# A Nanobody Against an Addiction Module Antitoxin

A tyrosine stands on one helix of the target, an addiction module antitoxin, about a turn beyond an aspartate and a glutamate. The site around it mixes acidic, basic and hydrophobic side chains, most of them on helices.

Target sequence: MESMKLLKTLMSIKRLCVKYEIRVLKEYKKNYKKLTLKEKDLVDEIVYRLSNNETLERKYKDHKLKGEFKELRECHVKPDLLLIYQKQDDKLILTCINIGSHSELF

Starting nanobody: EVQLVESGGGLVQPGGSLTLSCAASGFNLRIVFLAWYRQAPGKKRELVAGISLDGDTTYMDSVKGRFTISRDNAKNSVYLQMNSLRAEDTAVYYCAARRILDPDSIYWGQGTLVTVSS

Backbone model:
Amino acid sequence: MESMKLLKTLMSIKRLCVKYEIRVLKEYKKNYKKLTLKEKDLVDEIVYRLSNNETLERKYKDHKLKGEFKELRECHVKPDLLLIYQKQDDKLILTCINIGSHSELF
Amino acid sequence: EVQLVESGGGLVQPGGSLTLSCAASGFNLRIVFLAWYRQAPGKKRELVAGISLDGDTTYMDSVKGRFTISRDNAKNSVYLQMNSLRAEDTAVYYCAARRILDPDSIYWGQGTLVTVSS
């Protein structure tokens, strides 16, 4: 009982020093579980950096989507592994919408 | 494959010290929550100490001031410095990791035995 309380306290989002609250959608969770361990490391690092309001290096091709998805952003975790996310500056929320190859997402 | 490998356990007299080490392979410890658990014979596994991504730590009450958890991201390792050891600290000690985006999944090491005895 005490051990579970300590673990939950440590792993609380509020104890994680991030500027944006991280949220993940069902489709992101589903596809994330399919990733290799190295791919999980890459995406976790990028999400952590984005949640701290960091600007990604040019190689990640982080950009707004156009048209009907213009409130969403895409970045290239790898050349064919795309993170689709929303960053709401007014609410301080970063939402991981989906993850996958271009063909899987579009 | 993810592997967490503990080392540094052994037999030590009361009042003595040990340093436990946990080395990870197959993933990067820099972006996970890390913890040490222990399990004494006939007891449930319990959290001993944890360390967050930004270095915040937490400890069970009975080890505060005696145990120190630390991480070395360059070596992909986590440590537990155990001082002023008591017989009640006798247990198998396990390293554990959780990802920030999948905290319900725990990666466990195989354990290292610490015996505190005269």

That tyrosine is target Y48. At the start, binder L53 in the CDR2 loop and I100 in CDR3 rest against it. Binder R30, I31 and R99 face the target's acidic patch of D41, D44 and E45, while binder F33 lies against target M11 and L16. Numbering runs sequentially along each chain and follows no antibody scheme.

All structures here are predicted, and every verdict on binding is computed from them rather than measured. Each round is compared with the parent sequence, the best design up to that point, and all edits are to the binder.

## Round 1: R99E

If R99E is introduced, the predicted verdict is impaired binding. In CDR3, binder R99 forms salt bridges with target D41 and D44 and lies against target K40. The variant cannot be placed reliably, plausibly because glutamate brings a negative charge toward the aspartates. Arginine stays.

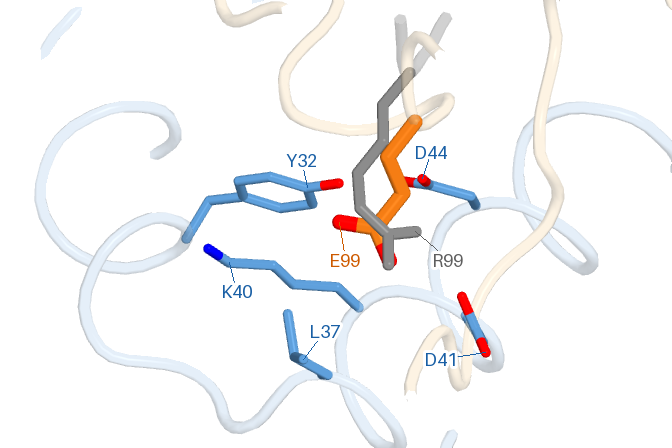
R99E is overlaid on the parent pose, with the old side chain gray, the new one orange, and target residues including K40, D41 and D44 blue. Dashes in these pictures mark polar contacts in a single prediction; the discussion ignores those that don't recur across predictions.

## Round 2: D54Y

Modelled binding deteriorates after D54Y. Binder D54, in CDR2, touches the target's loop residue C17 and hydrogen-bonds to its backbone. Tyrosine may be too bulky for this spot, although the variant yields no dependable structure to check. The edit is dropped.

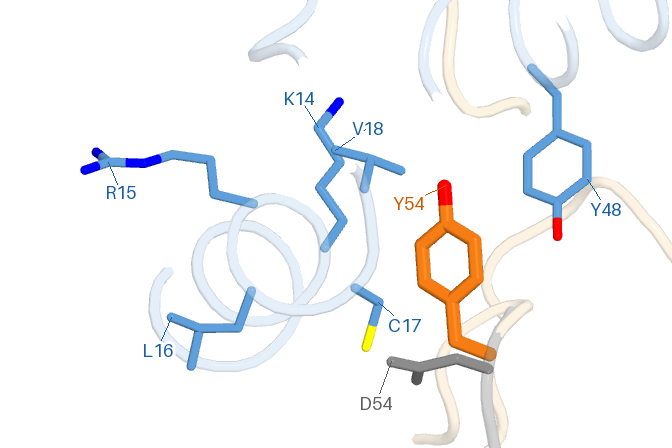
D54Y is shown with target R15, L16, C17 and Y48.

## Round 3: R99G

On this prediction, R99G would make binding weaker. Glycine has no side chain to reach target D41 and D44, and the binder's placement becomes uncertain. Since no negative charge is added, losing arginine appears costly in itself. The parent sequence stands.

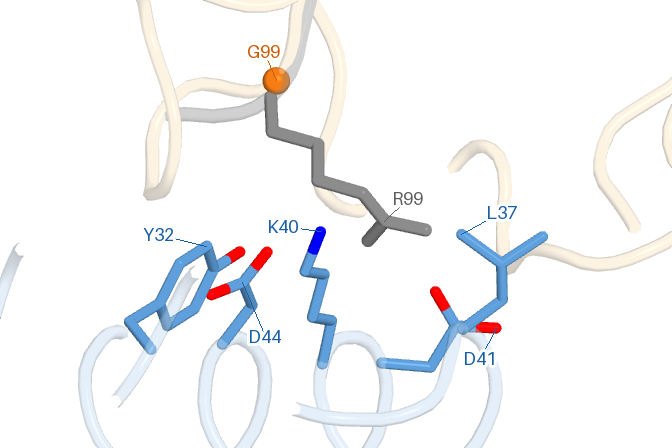
R99G is overlaid on the parent pose beside target K40, D41 and D44.

## Round 4: P103V

If P103V is introduced, binding is expected to stay about the same. This CDR3 proline only grazes target M11, and valine is similarly marginal against target L7 and K29. Trading one faint contact for another seems to matter little, and proline is retained.

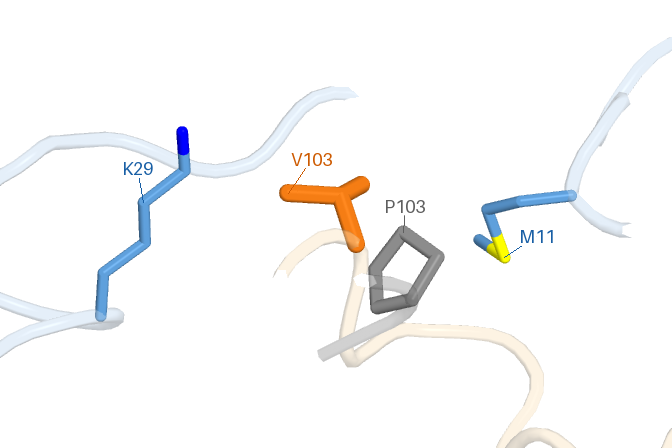
P103V is shown with target M11 and K29.

## Round 5: L53M

Computed binding remains comparable after L53M. Leucine contacts target L16 and Y48, whereas methionine keeps only Y48 and the binder shifts. Binder D54 gains a hydrogen bond to target Y48, but binder N28 loses its backbone bond to target D41, and binder F33 leaves target L16. The gain may offset the losses. Leucine stays.

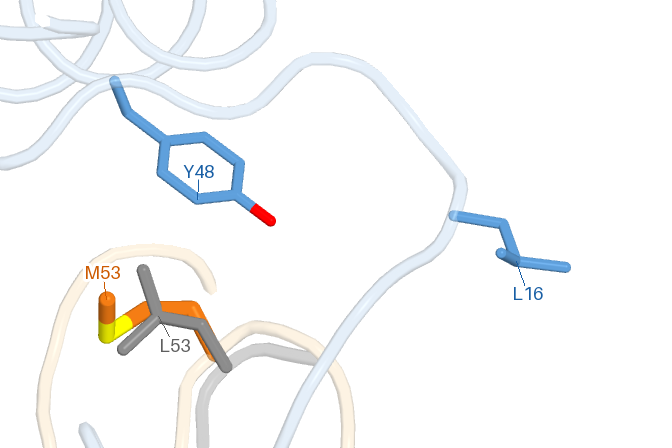
L53M is shown with target L16 and Y48.

## Round 6: G26L

On this prediction, G26L would make binding stronger. Glycine and leucine alike merely brush target L37 from this CDR1 position, so local contacts do not explain the result. Elsewhere, binder D54 gains a hydrogen bond to target Y48, which may reflect an indirect effect. G26L enters the parent sequence.

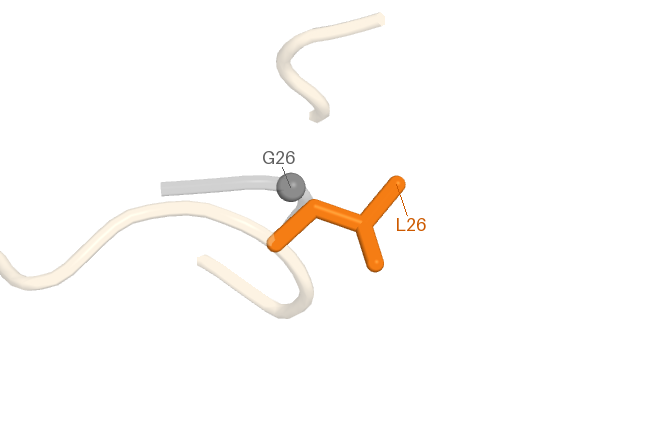
G26L is shown with no target residue near enough to draw.

## Round 7: R99L

If R99L is introduced, the predicted verdict is severe impairment. Besides pairing with target D41 and D44, binder R99 now contacts target Y32 and K40 and hydrogen-bonds to the backbone of target L37. Leucine offers neither charge nor side-chain hydrogen bonds, a likely reason that no trustworthy pose emerges. The edit is dropped.

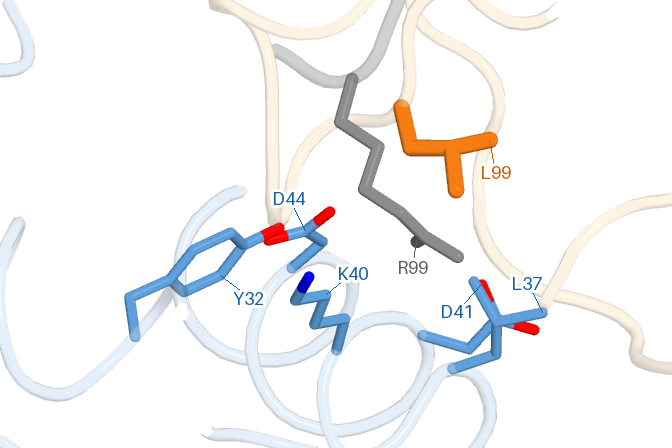
R99L is overlaid on the parent pose beside target Y32, L37, K40, D41 and D44.

## Round 8: S52V and I100L

Modelled binding deteriorates after S52V and I100L. In CDR2, valine reaches target L10 and R15, where serine has no consistent partner. In CDR3, leucine touches target L16 and Y48 just as isoleucine does. However, binder N28 and D54 lose their hydrogen bonds to target D41 and C17, respectively, and binder L53 leaves target L16. These losses may outweigh the new packing, but neither edit can be blamed alone. Neither is kept.

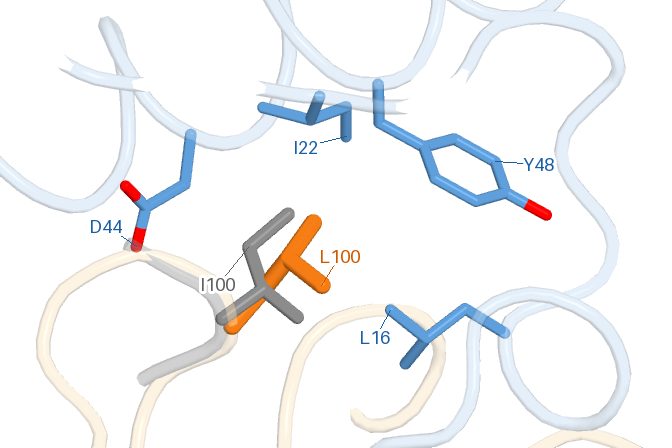
I100L is shown with target L16, I22, D44 and Y48.

## Round 9: I31R

On this prediction, I31R would strengthen binding. The CDR1 isoleucine holds a nonpolar side chain against target D41, D44 and E45. Arginine instead forms a salt bridge with target E45 and lies against Y48, apparently a better match for an acidic surface beside a ring. Binder F33 and S52 also gain contact with target L10, and binder L47 with target S3. I31R is carried forward.

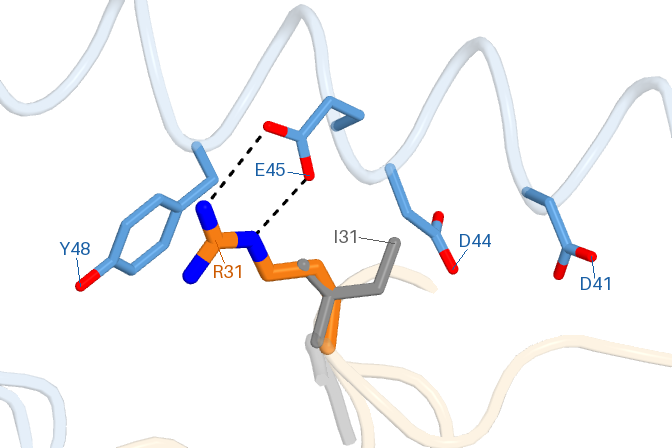
I31R is shown with target D41, D44, E45 and Y48.

## Round 10: D56E

If D56E is introduced, the computed verdict is essentially no change. The CDR2 aspartate rests against target R15, and the longer glutamate adds a salt bridge to it. Binder D104 also pairs with target K29, but binder D54 loses its bond to target Y48 and binder T58 leaves target L10. New salt bridges need not bring a net gain, and the edit is set aside.

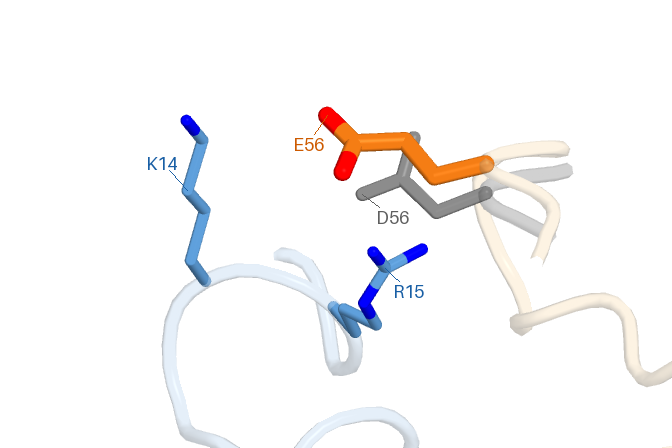
D56E is shown with target K14 and R15.

## Round 11: D56S and I100F

Predicted binding improves after D56S and I100F. Where isoleucine contacts only target Y48, phenylalanine spreads across target L16, I22, D44, V47 and Y48, suggesting that the ring fills a largely hydrophobic space. Serine keeps the contact with target R15 and adds a hydrogen bond to it.

Nearby, binder S52 moves its packing from target L10 to R15 and hydrogen-bonds to the L10 backbone. Binder D54 exchanges its bond to target Y48 for a backbone-to-backbone bond with target R15, while binder T58 leaves target L10. The credit cannot be divided, and both edits join the parent sequence.

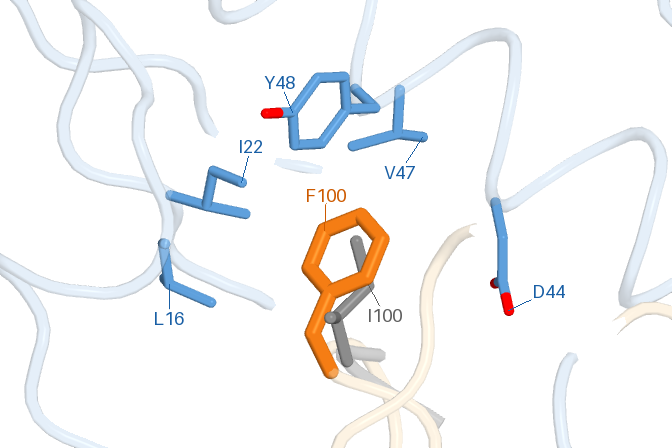
I100F is shown with target L16, I22, D44, V47 and Y48.

## Round 12: S56Q and R99D

On this prediction, S56Q with R99D would make binding far weaker. The edits replace the serine bonded to target R15 and the arginine paired with target D41 and D44, and the resulting complex is too uncertain to interpret. An acid at position 99 is a likely liability, as in round 1, though glutamine may contribute. Both are dropped.

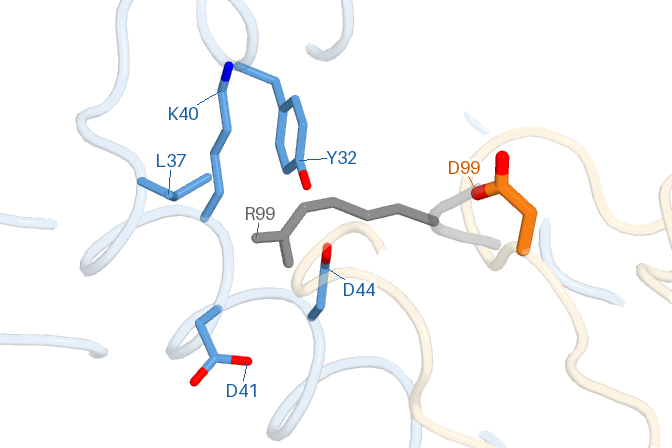
R99D is shown with target L37, K40, D41 and D44.

## Round 13: F27Y

If F27Y is introduced, binding is expected to suffer. This CDR1 phenylalanine skims target L37 and D41. Tyrosine settles more fully against target L37, but binder L101 loses contact with target Y32. The added hydroxyl may thus disturb CDR3 indirectly. Phenylalanine stays.

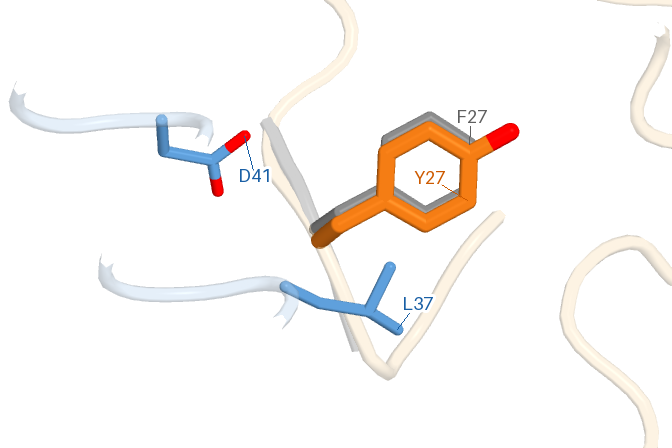
F27Y is shown with target L37 and D41.

## Round 14: F33V and L53G

Computed binding deteriorates sharply after F33V and L53G. In CDR1, valine preserves the phenylalanine's contacts with target L10 and M11 but misses L16. In CDR2, glycine gives up target L16 and Y48. Binder S52 and D54 also lose their hydrogen bonds to the target backbone, and new packing by binder F27 and T58 does not compensate. Uncovering hydrophobic surface probably explains much of the joint cost. Neither edit is kept.

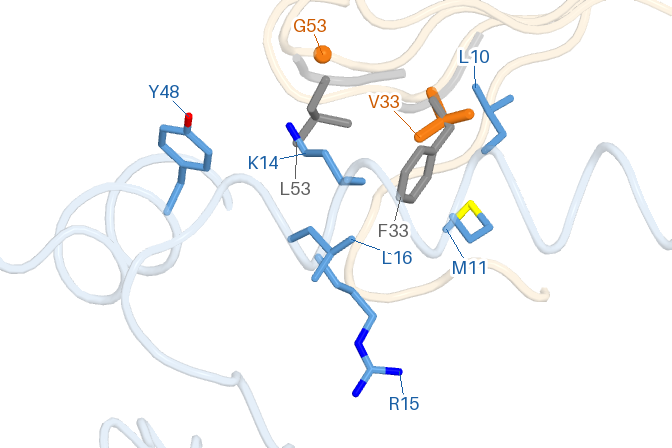
F33V and L53G are shown with target L10, M11, L16 and Y48.

## Round 15: S56D and T58W

On this prediction, S56D with T58W would weaken binding greatly. Tryptophan lies against target L10, which the CDR2 threonine only grazes, but aspartate loses the serine's hold on target R15. Binder S52 parts from target L10 and R15, and binder L47 from target S3, although binder D54 gains bonds to target C17 and Y48. The large ring may displace the loop, but its effect is not isolated. The parent sequence stands.

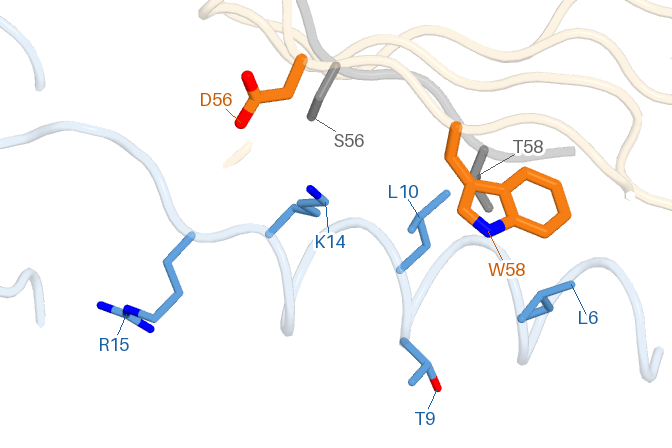
T58W and S56D are shown with target L6, T9, L10, K14 and R15.

## Round 16: F27K and R99K

If F27K and R99K are introduced, the predicted impairment is large, and the binder has no reliable placement. Lysine keeps the charge at position 99 but lacks arginine's broad guanidinium group, which may be needed to engage target L37, D41 and D44 together. Lysine at position 27 could also unsettle CDR1, so the cause remains open. Both edits are discarded.

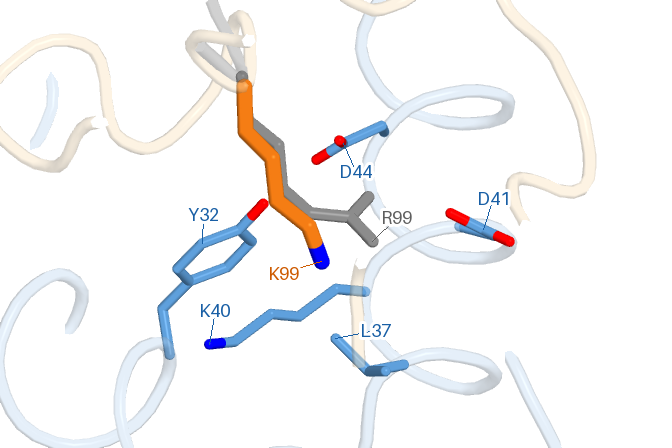
R99K is overlaid on the parent pose beside target L37, K40, D41 and D44.

## Round 17: R31V

Modelled binding deteriorates after R31V. Valine touches target D44 and Y48 but cannot keep the salt bridge to E45, and binder L101 leaves target Y32. New contacts, including a hydrogen bond from binder N28 to target E45, do not make up the difference. As in round 9, arginine seems to suit this surface better than a branched hydrocarbon, and it stays.

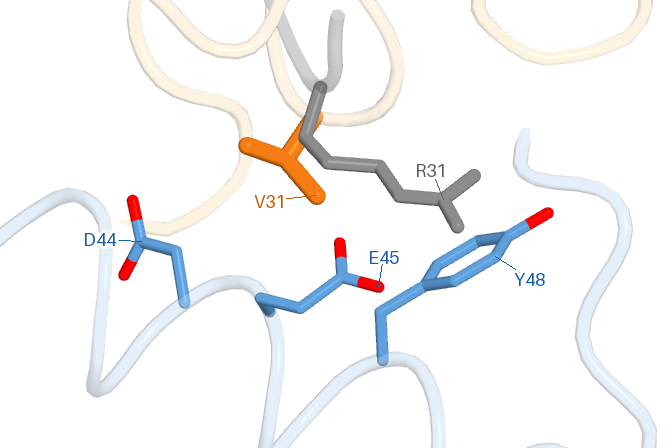
R31V is shown with target D44, E45 and Y48.

## Round 18: R99L

On this prediction, R99L would make binding by the current parent sequence much weaker. Leucine still rests against target K40, but the salt bridges to target D41 and D44 and the bond to the L37 backbone disappear. Binder T57 also loses its backbone bond to target R15, and binder L101 leaves target Y32. Packing alone appears insufficient at position 99, and arginine is retained.

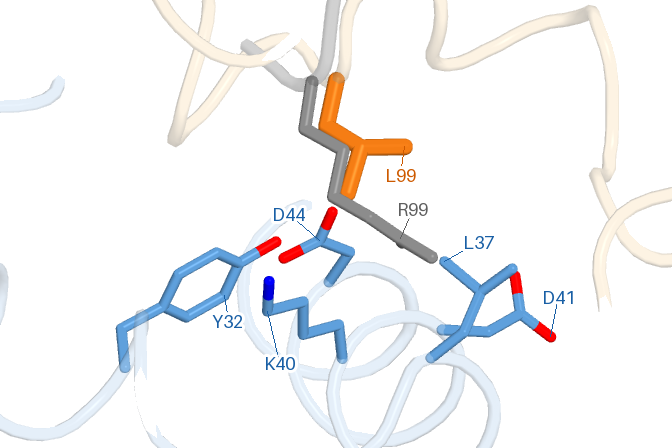
R99L is shown with target Y32, L37, K40, D41 and D44.

## The design with G26L, I31R, D56S and I100F

The best design in the series carries these four edits, and its predicted binding is far better than that of the start. Its interface is modelled with confidence.

Final sequence: EVQLVESGGGLVQPGGSLTLSCAASLFNLRRVFLAWYRQAPGKKRELVAGISLDGSTTYMDSVKGRFTISRDNAKNSVYLQMNSLRAEDTAVYYCAARRFLDPDSIYWGQGTLVTVSS

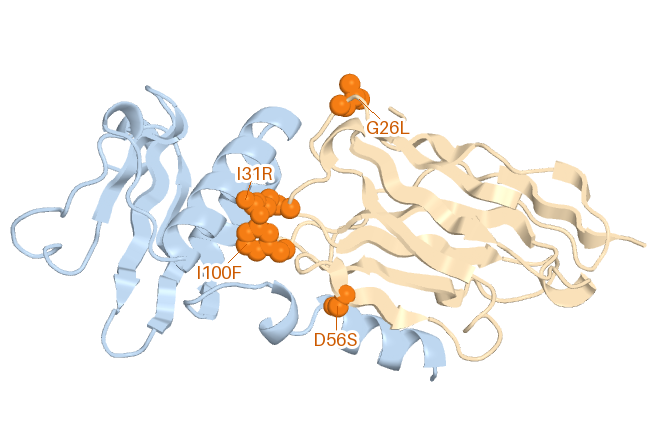
The whole final complex is shown with the target pale blue, the binder pale orange, and the side chains that differ from the start as orange spheres.

## What this target wants from a binder

At the acidic patch, the predictions favor arginine at binder position 99, facing target D41 and D44, and at position 31, facing target E45 and Y48. Over the hydrophobic surface around target L16 and Y48, they favor substantial nonpolar side chains, supplied by binder F33, L53 and F100. Beside target R15, they favor the small polar set of binder S52, D54 and S56. The support for F33, S52, S56 and F100 comes from paired edits and is therefore less specific. Leucine is preferred to glycine at binder position 26, for reasons the contacts leave unclear.

The predictions argue most consistently against replacing binder R99, since every variant lacking it fares worse. They also disfavor tyrosine at binder position 27 or 54, shrinking positions 33 and 53 together, and combining S52V with I100L or S56D with T58W. In these models, an added contact is best judged alongside whatever the rest of the interface gives up.